The target is a bacterial transcriptional regulator of the ArsR family, and the binder is a 91-residue helical minibinder.

Target sequence: MYYLSVMKREEQNMAEERRFEILKALAHPTRVEILEILRRGEECVCRIVPAVAGSQPNTSKHLAILKNAGILSTRQEGTMTFYWVVDTRVYEILDLADQMVKRMERERAA

Starting binder: MEELAHDPDVQRLHKRMNEAWDDLAPEMGDSEDEEEIAEVYSRAARRVVGRVPPEVVERYLEYLREQGERDPEMNYEVQIRVLERLLEERS

The two are predicted to dock like this:
């Protein structure tokens, strides 16, 4: 058994699993709201929670989902928790989905 | 004279609670059921507070109450009820 081919297959399986986790993490309106807030950069939880629909624990849950998918990173300073988007290409995914919806709406209206 | 947000024990407990919550909360998916939130938060808290002095947990509770008073949208009522119940179980 060739050592290199086994490692390459495992790496591909992990990449496919991670792709699904990213797409699943984006599939919620509250998580999209959070990402739009973070488009301009790092934000404290204390500013994110009031800006999105839902309760504090629901917002914190959505932040945890985005973090575990690798979309957000976090740091804690005292009791303050800050979040930021690790790779801004996540916004390209959202923008492309938006373009698909706009095309569909134009076709229905016609 | 010391604000609770600057208390090192409160900061450390808050960090451990956040870490436990981050680990467990995704299990709820899109659920907004308050009973499920309380149950998952209780599981997170049991991982953390068992080896924490009760006086530190009480200061953390006071910290959470103060946050909700300063900013009503930073409401920790569910978390506070869970932690209060956990303390009572240990008295």
């Amino acid at each position: 058994m060739y050592y290199l081919s086994v490692m390459k297959r495992e790496e591909q399986n992990m990449a496919e699993e991670r792709r699904f986790e990213i797409l699943k993490a984006l599939a919620h309106p509250t998580r999209v709201e959070i990402l739009e807030i973070l488009r301009r950069g790092e934000e404290c939880v204390c500013r994110i929670v009031p800006a999105v629909a839902g309760s504090q624990p629901n917002t914190s849950k959505h932040l945890a989902i985005l973090k575990n998918a690798g979309i957000l990173s976090t740091r804690q300073e005292g009791t303050m928790t800050f979040y930021w988007v690790v790779d801004t290409r996540v916004y390209e995914i959202l923008d492309l989905a938006d373009q698909m919806v706009k095309r569909m709406e134009r076709e229905r209206a016609a | 004279m010391e604000e609770l947000a600057h208390d090192p024990d409160v900061q450390r407990l808050h960090k451990r609670m956040n870490e436990a919550w981050d680990d467990l909360a995704p299990e709820m998916g899109d659920s907004e059921d308050e009973e499920e939130i309380a149950e998952v938060y209780s599981r997170a808290a049991r991982r953390v507070v068992g080896r924490v002095p009760p006086e530190v947990v009480e200061r953390y509770l006071e910290y959470l109450r103060e946050q909700g008073e300063r900013d009503p949208e930073m409401n920790y009522e569910v978390q506070i009820r869970v932690l209060e119940r956990l303390l009572e179980e240990r008295s």

The site centres on the target's helical stretch from Gln56 to Asn68, a mostly polar surface that includes Lys61 and Lys67. Around it lie His28 and Arg31, a hydrophobic patch at Cys46, Val49 and Pro50, and a strand and turn carrying Gln76, Gly78, Thr79 and Thr81. Nothing here has been measured: the structures and the effects on binding all come from computation. Each trial is compared with the parent, the best design up to that point.

The first trial combines W21F and A25K in the binder's first helix, where Trp21 rests against the target's Ser60 and Lys61, and Ala25 against Lys61. Predicted affinity falls sharply, and the variant cannot be placed reliably on the target. A smaller ring may fit less well, and a new lysine may repel Lys61, but the two effects cannot be separated.

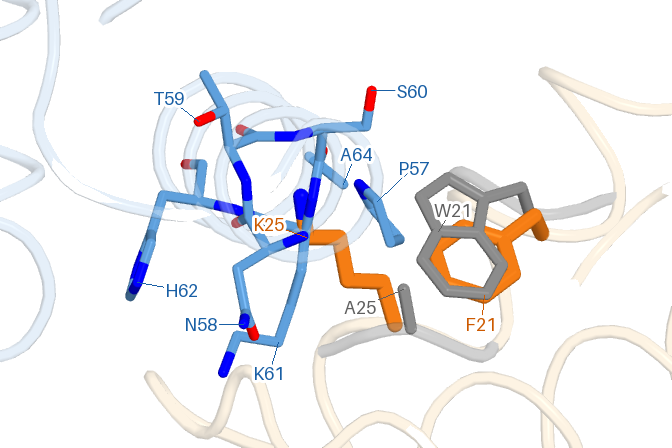
W21F and A25K overlaid on the parent's pose near target Ser60 and Lys61, with old side chains gray, new ones orange and target residues blue. The close-ups each come from a single predicted structure, whose polar contacts are dashed; the text goes by what most predictions agree on, which may be fewer bonds.

E32T changes a binder loop glutamate that lies against the target's Asn58. The result is a steep fall in predicted affinity. Threonine only grazes Asn58 and Lys61, suggesting that a short, branched, neutral side chain is a poor substitute for an acid beside this polar, positive surface.

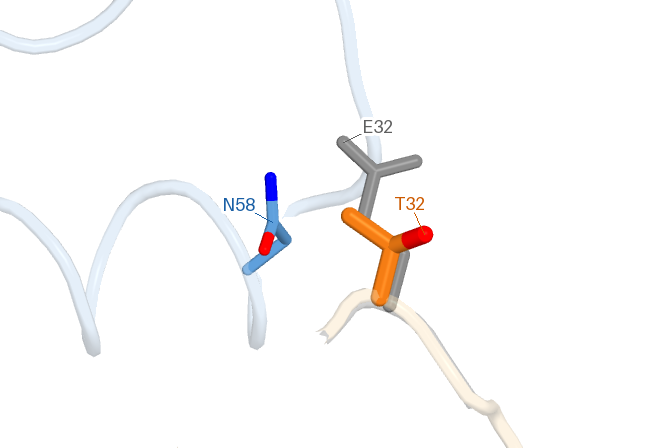
E32T beside target Asn58.

Next comes M74V, at a loop methionine touching the target's Cys46 and Val49. Predicted affinity falls a long way. Valine keeps Val49 and meets Pro50 and Gln56, while the binder's Gln79 gains contact with Pro57, but Cys46 is lost. Methionine's long, flexible chain probably reaches a part of the patch that valine cannot.

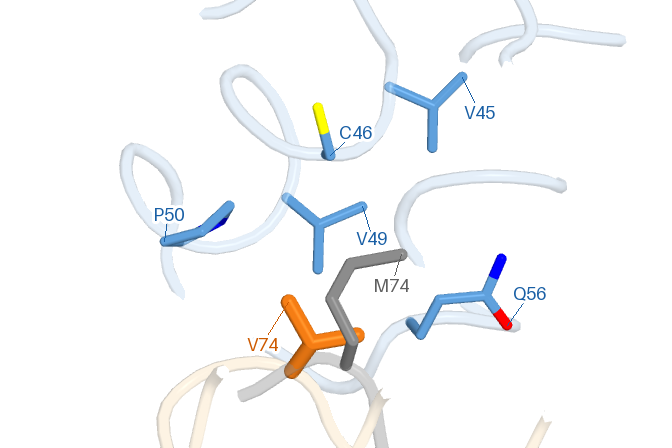
M74V among target Cys46, Val49, Pro50 and Gln56.

In the binder's third helix, Y63K replaces a tyrosine that both leans on and hydrogen-bonds to the target's Thr79. Here predicted affinity falls heavily. Lysine makes no lasting contact, and gains elsewhere, including a hydrogen bond from the binder's Gln67 to Thr79, do not compensate. The rigid ring and its hydroxyl seem to matter as a unit.

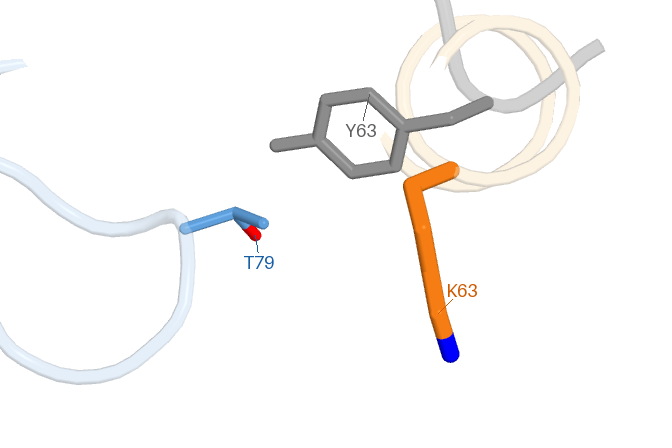
Y63K beside target Thr79.

A5R and R16E are tried together. The binder's Ala5 just brushes the target's Thr79, and its Arg16 has no stable partner on the target. Predicted affinity falls. The new residues are equally peripheral, so the contacts offer no explanation.

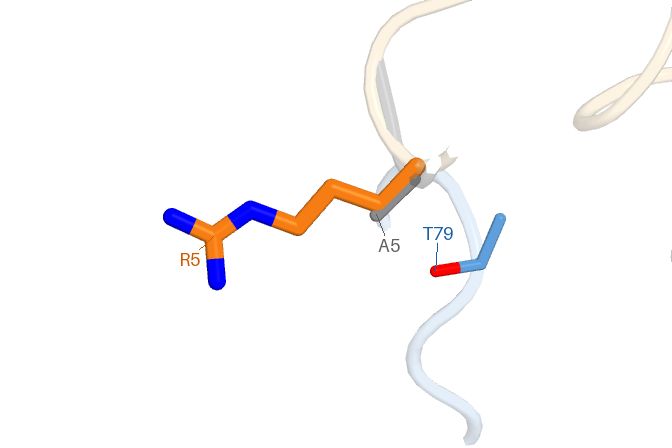
A5R near target Thr79.

Another trial pairs D71V with Q79Y. The binder's Asp71 skims the target's Cys46 and Pro50, while its Gln79, in the fourth helix, hydrogen-bonds to the target's Gln56. The pair brings a fall in predicted affinity. Valine loses touch with the target, and tyrosine lies against Gln56 and Pro57 without the hydrogen bond. That lost bond is a plausible cause, though either mutation could contribute.

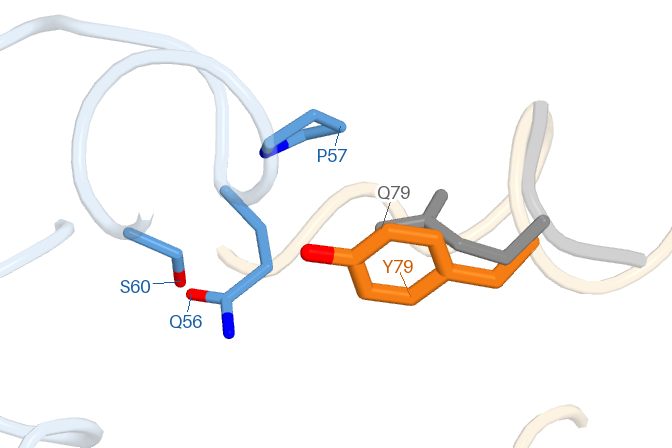
Q79Y with target Gln56, Pro57 and Ser60.

E32I returns to the binder glutamate beside the target's Asn58. Predicted affinity falls drastically, and no dependable bound arrangement emerges. Like threonine, isoleucine is uncharged and branches next to the backbone, so the lost charge or a constrained loop could account for both results.

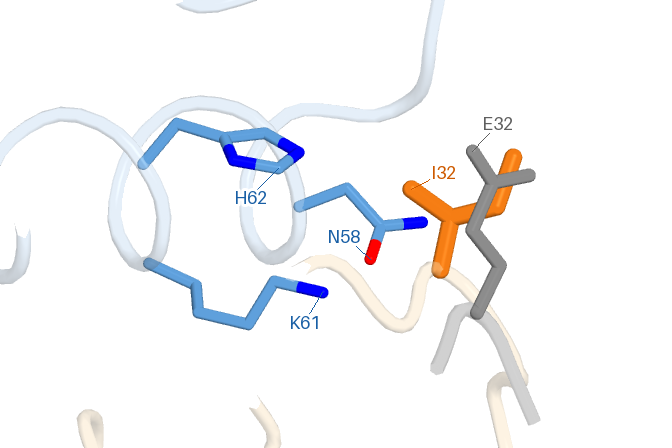
E32I overlaid on the parent's pose near target Asn58, Lys61 and His62.

A5I and K15I introduce isoleucines at the binder's Ala5, on the fringe of the target's Thr79, and Lys15, which lies along the target's Gln76. Predicted affinity rises, and this variant becomes the parent. Ile5 remains marginal and Ile15 keeps the Gln76 contact. The binder's Trp21 gains a hydrogen bond to Ser60, while its Asn18 loses one to Thr81. Isoleucine may offer Gln76 a firmer surface than lysine does, but neither mutation is tested alone.

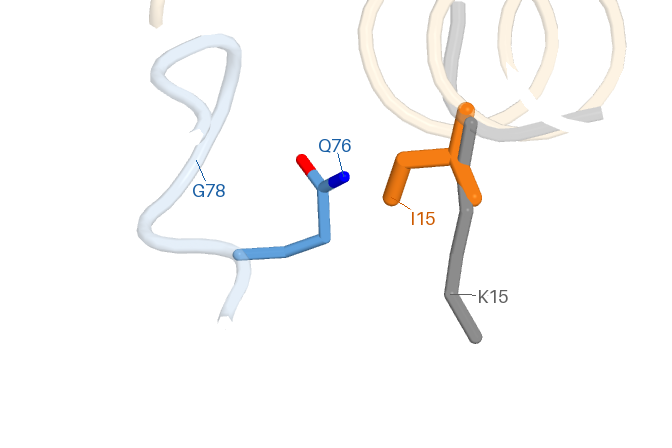
K15I with target Gln76 and Gly78.

E73K reverses the charge of a binder loop residue resting on the target's Pro50. With it predicted affinity rises, and the mutation joins both isoleucines in the parent. Lysine still touches Pro50, and the binder's neighbouring Met74 now reaches that proline too. No salt bridge appears, so the benefit may come from better seating of the loop on the hydrophobic patch.

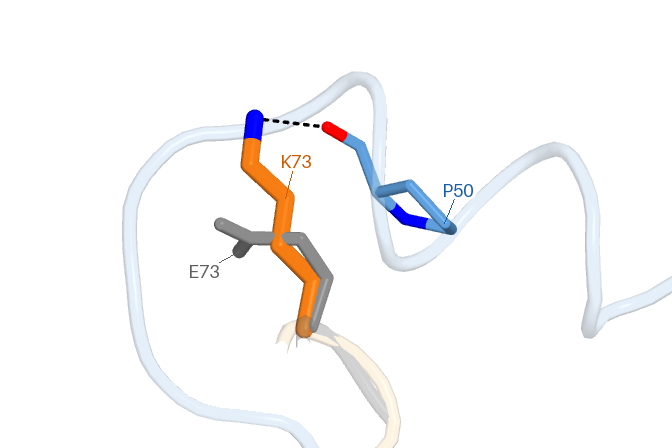
E73K beside target Pro50.

K73V puts valine in place of that new lysine against the target's Pro50. This time predicted affinity falls. Valine touches Val49 as well as Pro50, but the binder's Met74 loses the proline. How the methionine sits may matter more than extra hydrophobic contact from its neighbour.

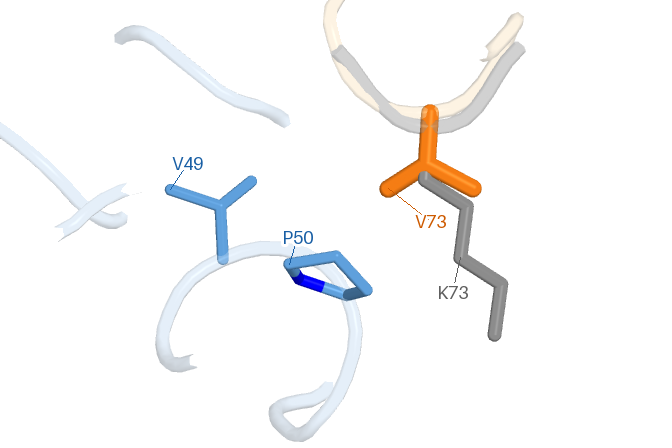
K73V with target Val49 and Pro50.

I5M and N75T alter binder residues at the edge of the interface: Ile5 brushes the target's Thr79, and Asn75 its Gln56 and Pro57. The fall in predicted affinity is large. Both replacements stay just as marginal, although the binder's Trp21 loses its hydrogen bond to Ser60. Threonine might disturb the loop carrying Met74, but the contacts leave the size of the effect unexplained.

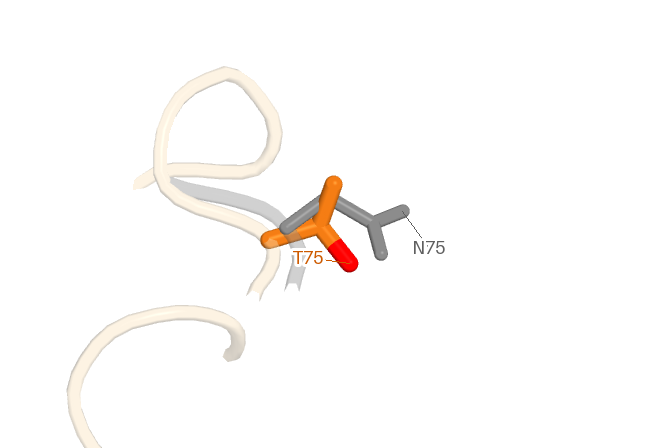
N75T, with no target residue close enough to be drawn.

D30M replaces a binder loop aspartate that touches the target's His28 and forms a salt bridge with its Arg31. Predicted affinity falls severely, and the binder's placement becomes uncertain. Methionine cannot pair with arginine, so the mutation probably removes an anchor for this loop.

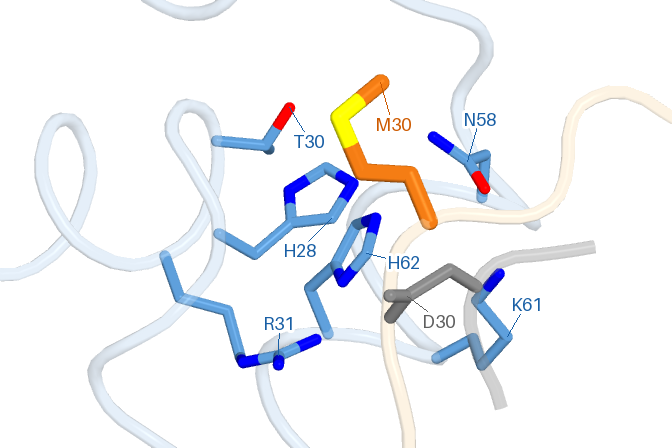
D30M overlaid on the parent's pose near target His28 and Arg31.

With K73Y, an aromatic ring takes over from the binder lysine on the target's Pro50. Predicted affinity falls. Tyrosine keeps Pro50 and adds Ala53, but the binder's Met74 parts from the proline. Of the residues tried at position 73, only lysine comes with that contact, which supports the idea that it helps seat the methionine.

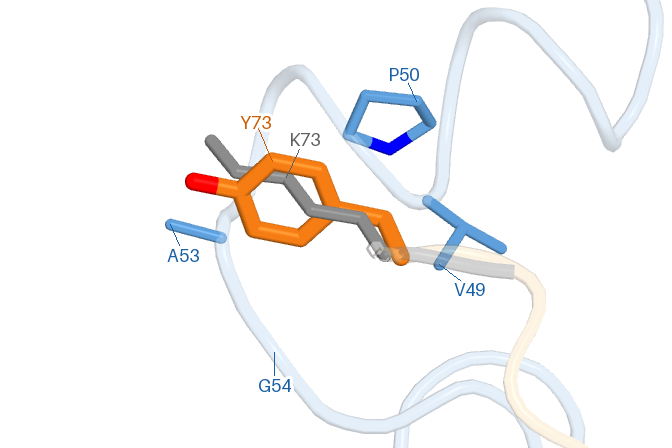
K73Y with target Val49, Pro50 and Ala53.

A25G is combined with Q79R. The binder's Ala25 sits against the target's Lys61, and its Gln79 hydrogen-bonds to Gln56 and touches Pro57. Predicted affinity falls far below the parent's, with no trustworthy model of the complex. Glycine could loosen the helix, and arginine could be too long to preserve the hydrogen bond; either might be responsible.

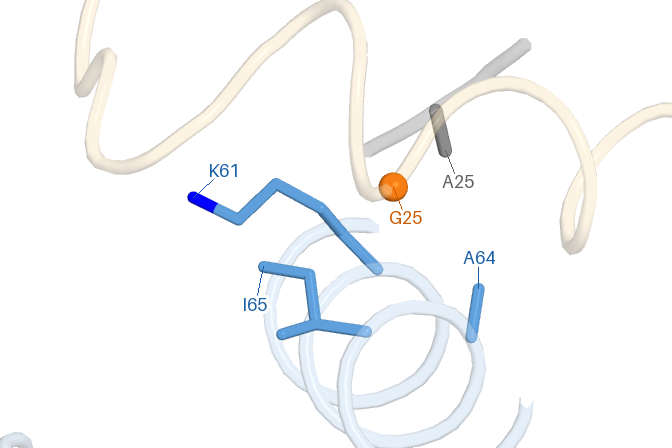
A25G overlaid on the parent's pose near target Lys61, Ala64 and Ile65.

D22E and E32D lengthen one binder acid and shorten another. Asp22 touches the target's Ala64, forms a salt bridge with Lys67 and hydrogen-bonds through its backbone to Asn68; Glu32 lies against Asn58. Together they make predicted affinity fall. Yet Glu22 keeps those interactions, and Asp32 adds a hydrogen bond to Asn58 and a salt bridge with Lys61. The contacts do not explain the loss, and they show that extra polar bonds need not improve a prediction.

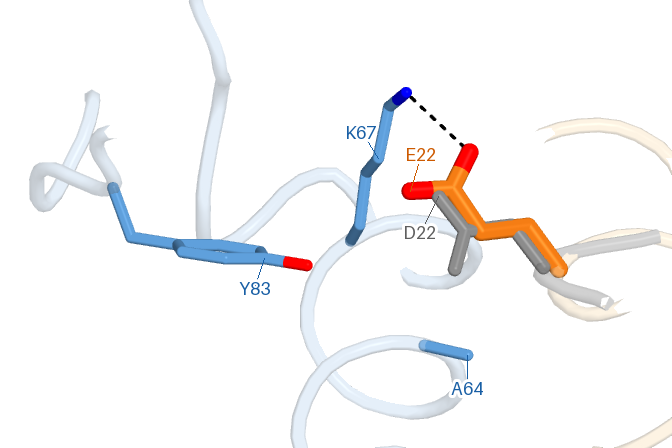
D22E with target Ala64, Lys67 and Tyr83.

Q11V changes a glutamine in the binder's first helix that lies over the target's Gly78 and Thr79. Predicted affinity holds about level, and the parent keeps its glutamine. Valine covers the same residues, which suggests that this contact does not depend on the amide.

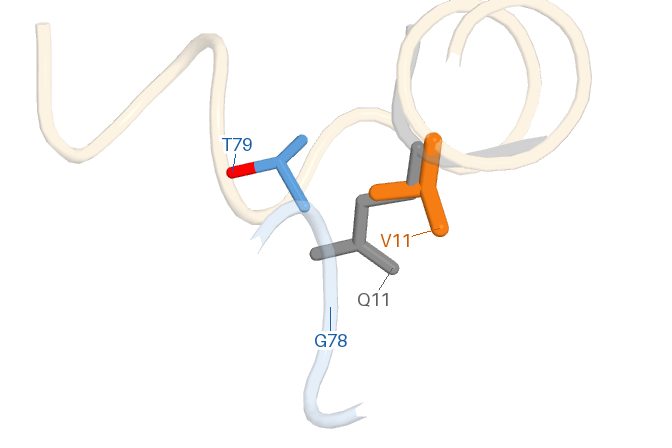
Q11V with target Gly78 and Thr79.

Q11R changes the same glutamine over the target's Gly78 and Thr79, along with N18G at a binder asparagine now only faintly touching Thr81. Predicted affinity falls. Arginine keeps only Thr79, and glycine has no lasting contact. The binder's Ile15 also leaves Gln76, and its Tyr63 leaves Thr79. A bulkier side chain or a more flexible helix may unsettle this whole edge.

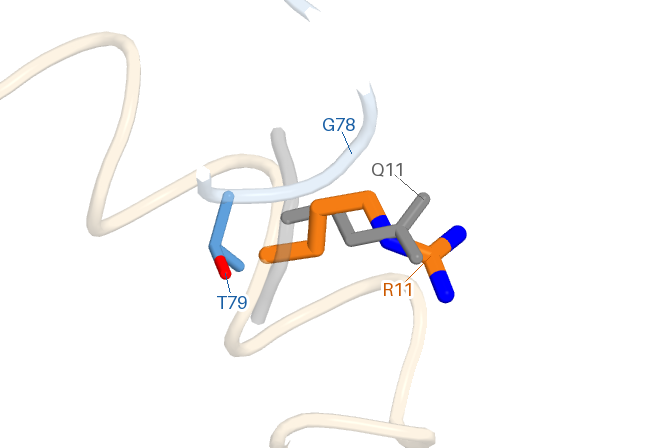
Q11R with target Gly78 and Thr79.

Q79I replaces the binder glutamine that hydrogen-bonds to the target's Gln56 and touches Pro57. The outcome is a fall in predicted affinity. Isoleucine holds neither contact, and although the binder's Tyr41 now meets Pro57, its Trp21 loses the hydrogen bond to Ser60. This single mutation suggests that the amide is useful, consistent with the tyrosine and arginine variants.

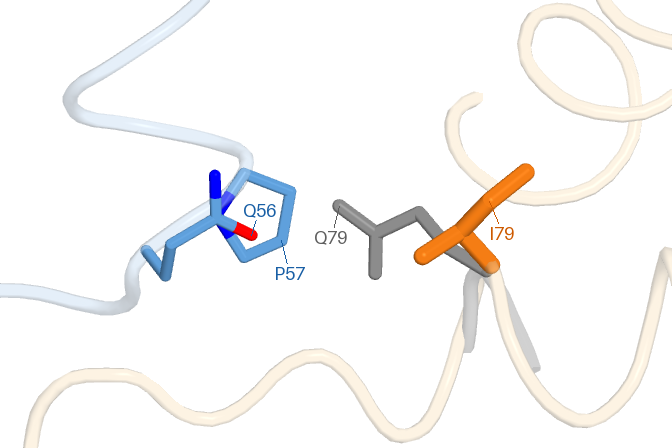
Q79I near target Gln56 and Pro57.

The best design overall carries A5I, K15I and E73K. Its predicted affinity exceeds that of the starting binder, and its interface is modelled with confidence.

Final binder: MEELIHDPDVQRLHIRMNEAWDDLAPEMGDSEDEEEIAEVYSRAARRVVGRVPPEVVERYLEYLREQGERDPKMNYEVQIRVLERLLEERS

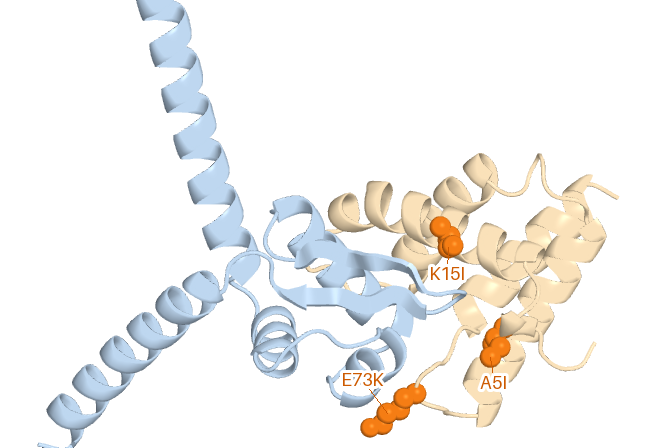
The final complex, with the target pale blue, the binder pale orange and the side chains that differ from the start as orange spheres.

Against this target, the predictions favor keeping the binder's polar anchors: an acid at position 30 for Arg31, glutamate at 32 beside Asn58, tyrosine at 63 for Thr79 and glutamine at 79 for Gln56. On the target's hydrophobic patch they favor methionine at binder position 74, with lysine next to it at 73. Along the target's central helix they favor retaining the binder's Trp21, Asp22 and Ala25, and at the Gln76 and Thr79 edge its Ile5 and Ile15, though all of these were changed only in pairs. Binder position 11 accepts glutamine or valine.

The predictions argue against trading the polar anchors for hydrophobic residues, putting branched neutral side chains at binder position 32, shortening Met74 to valine, or placing glycine in the first helix, the last again on evidence from paired mutations. Added contacts are a poor guide on their own, since several variants gain them and still fall in predicted affinity.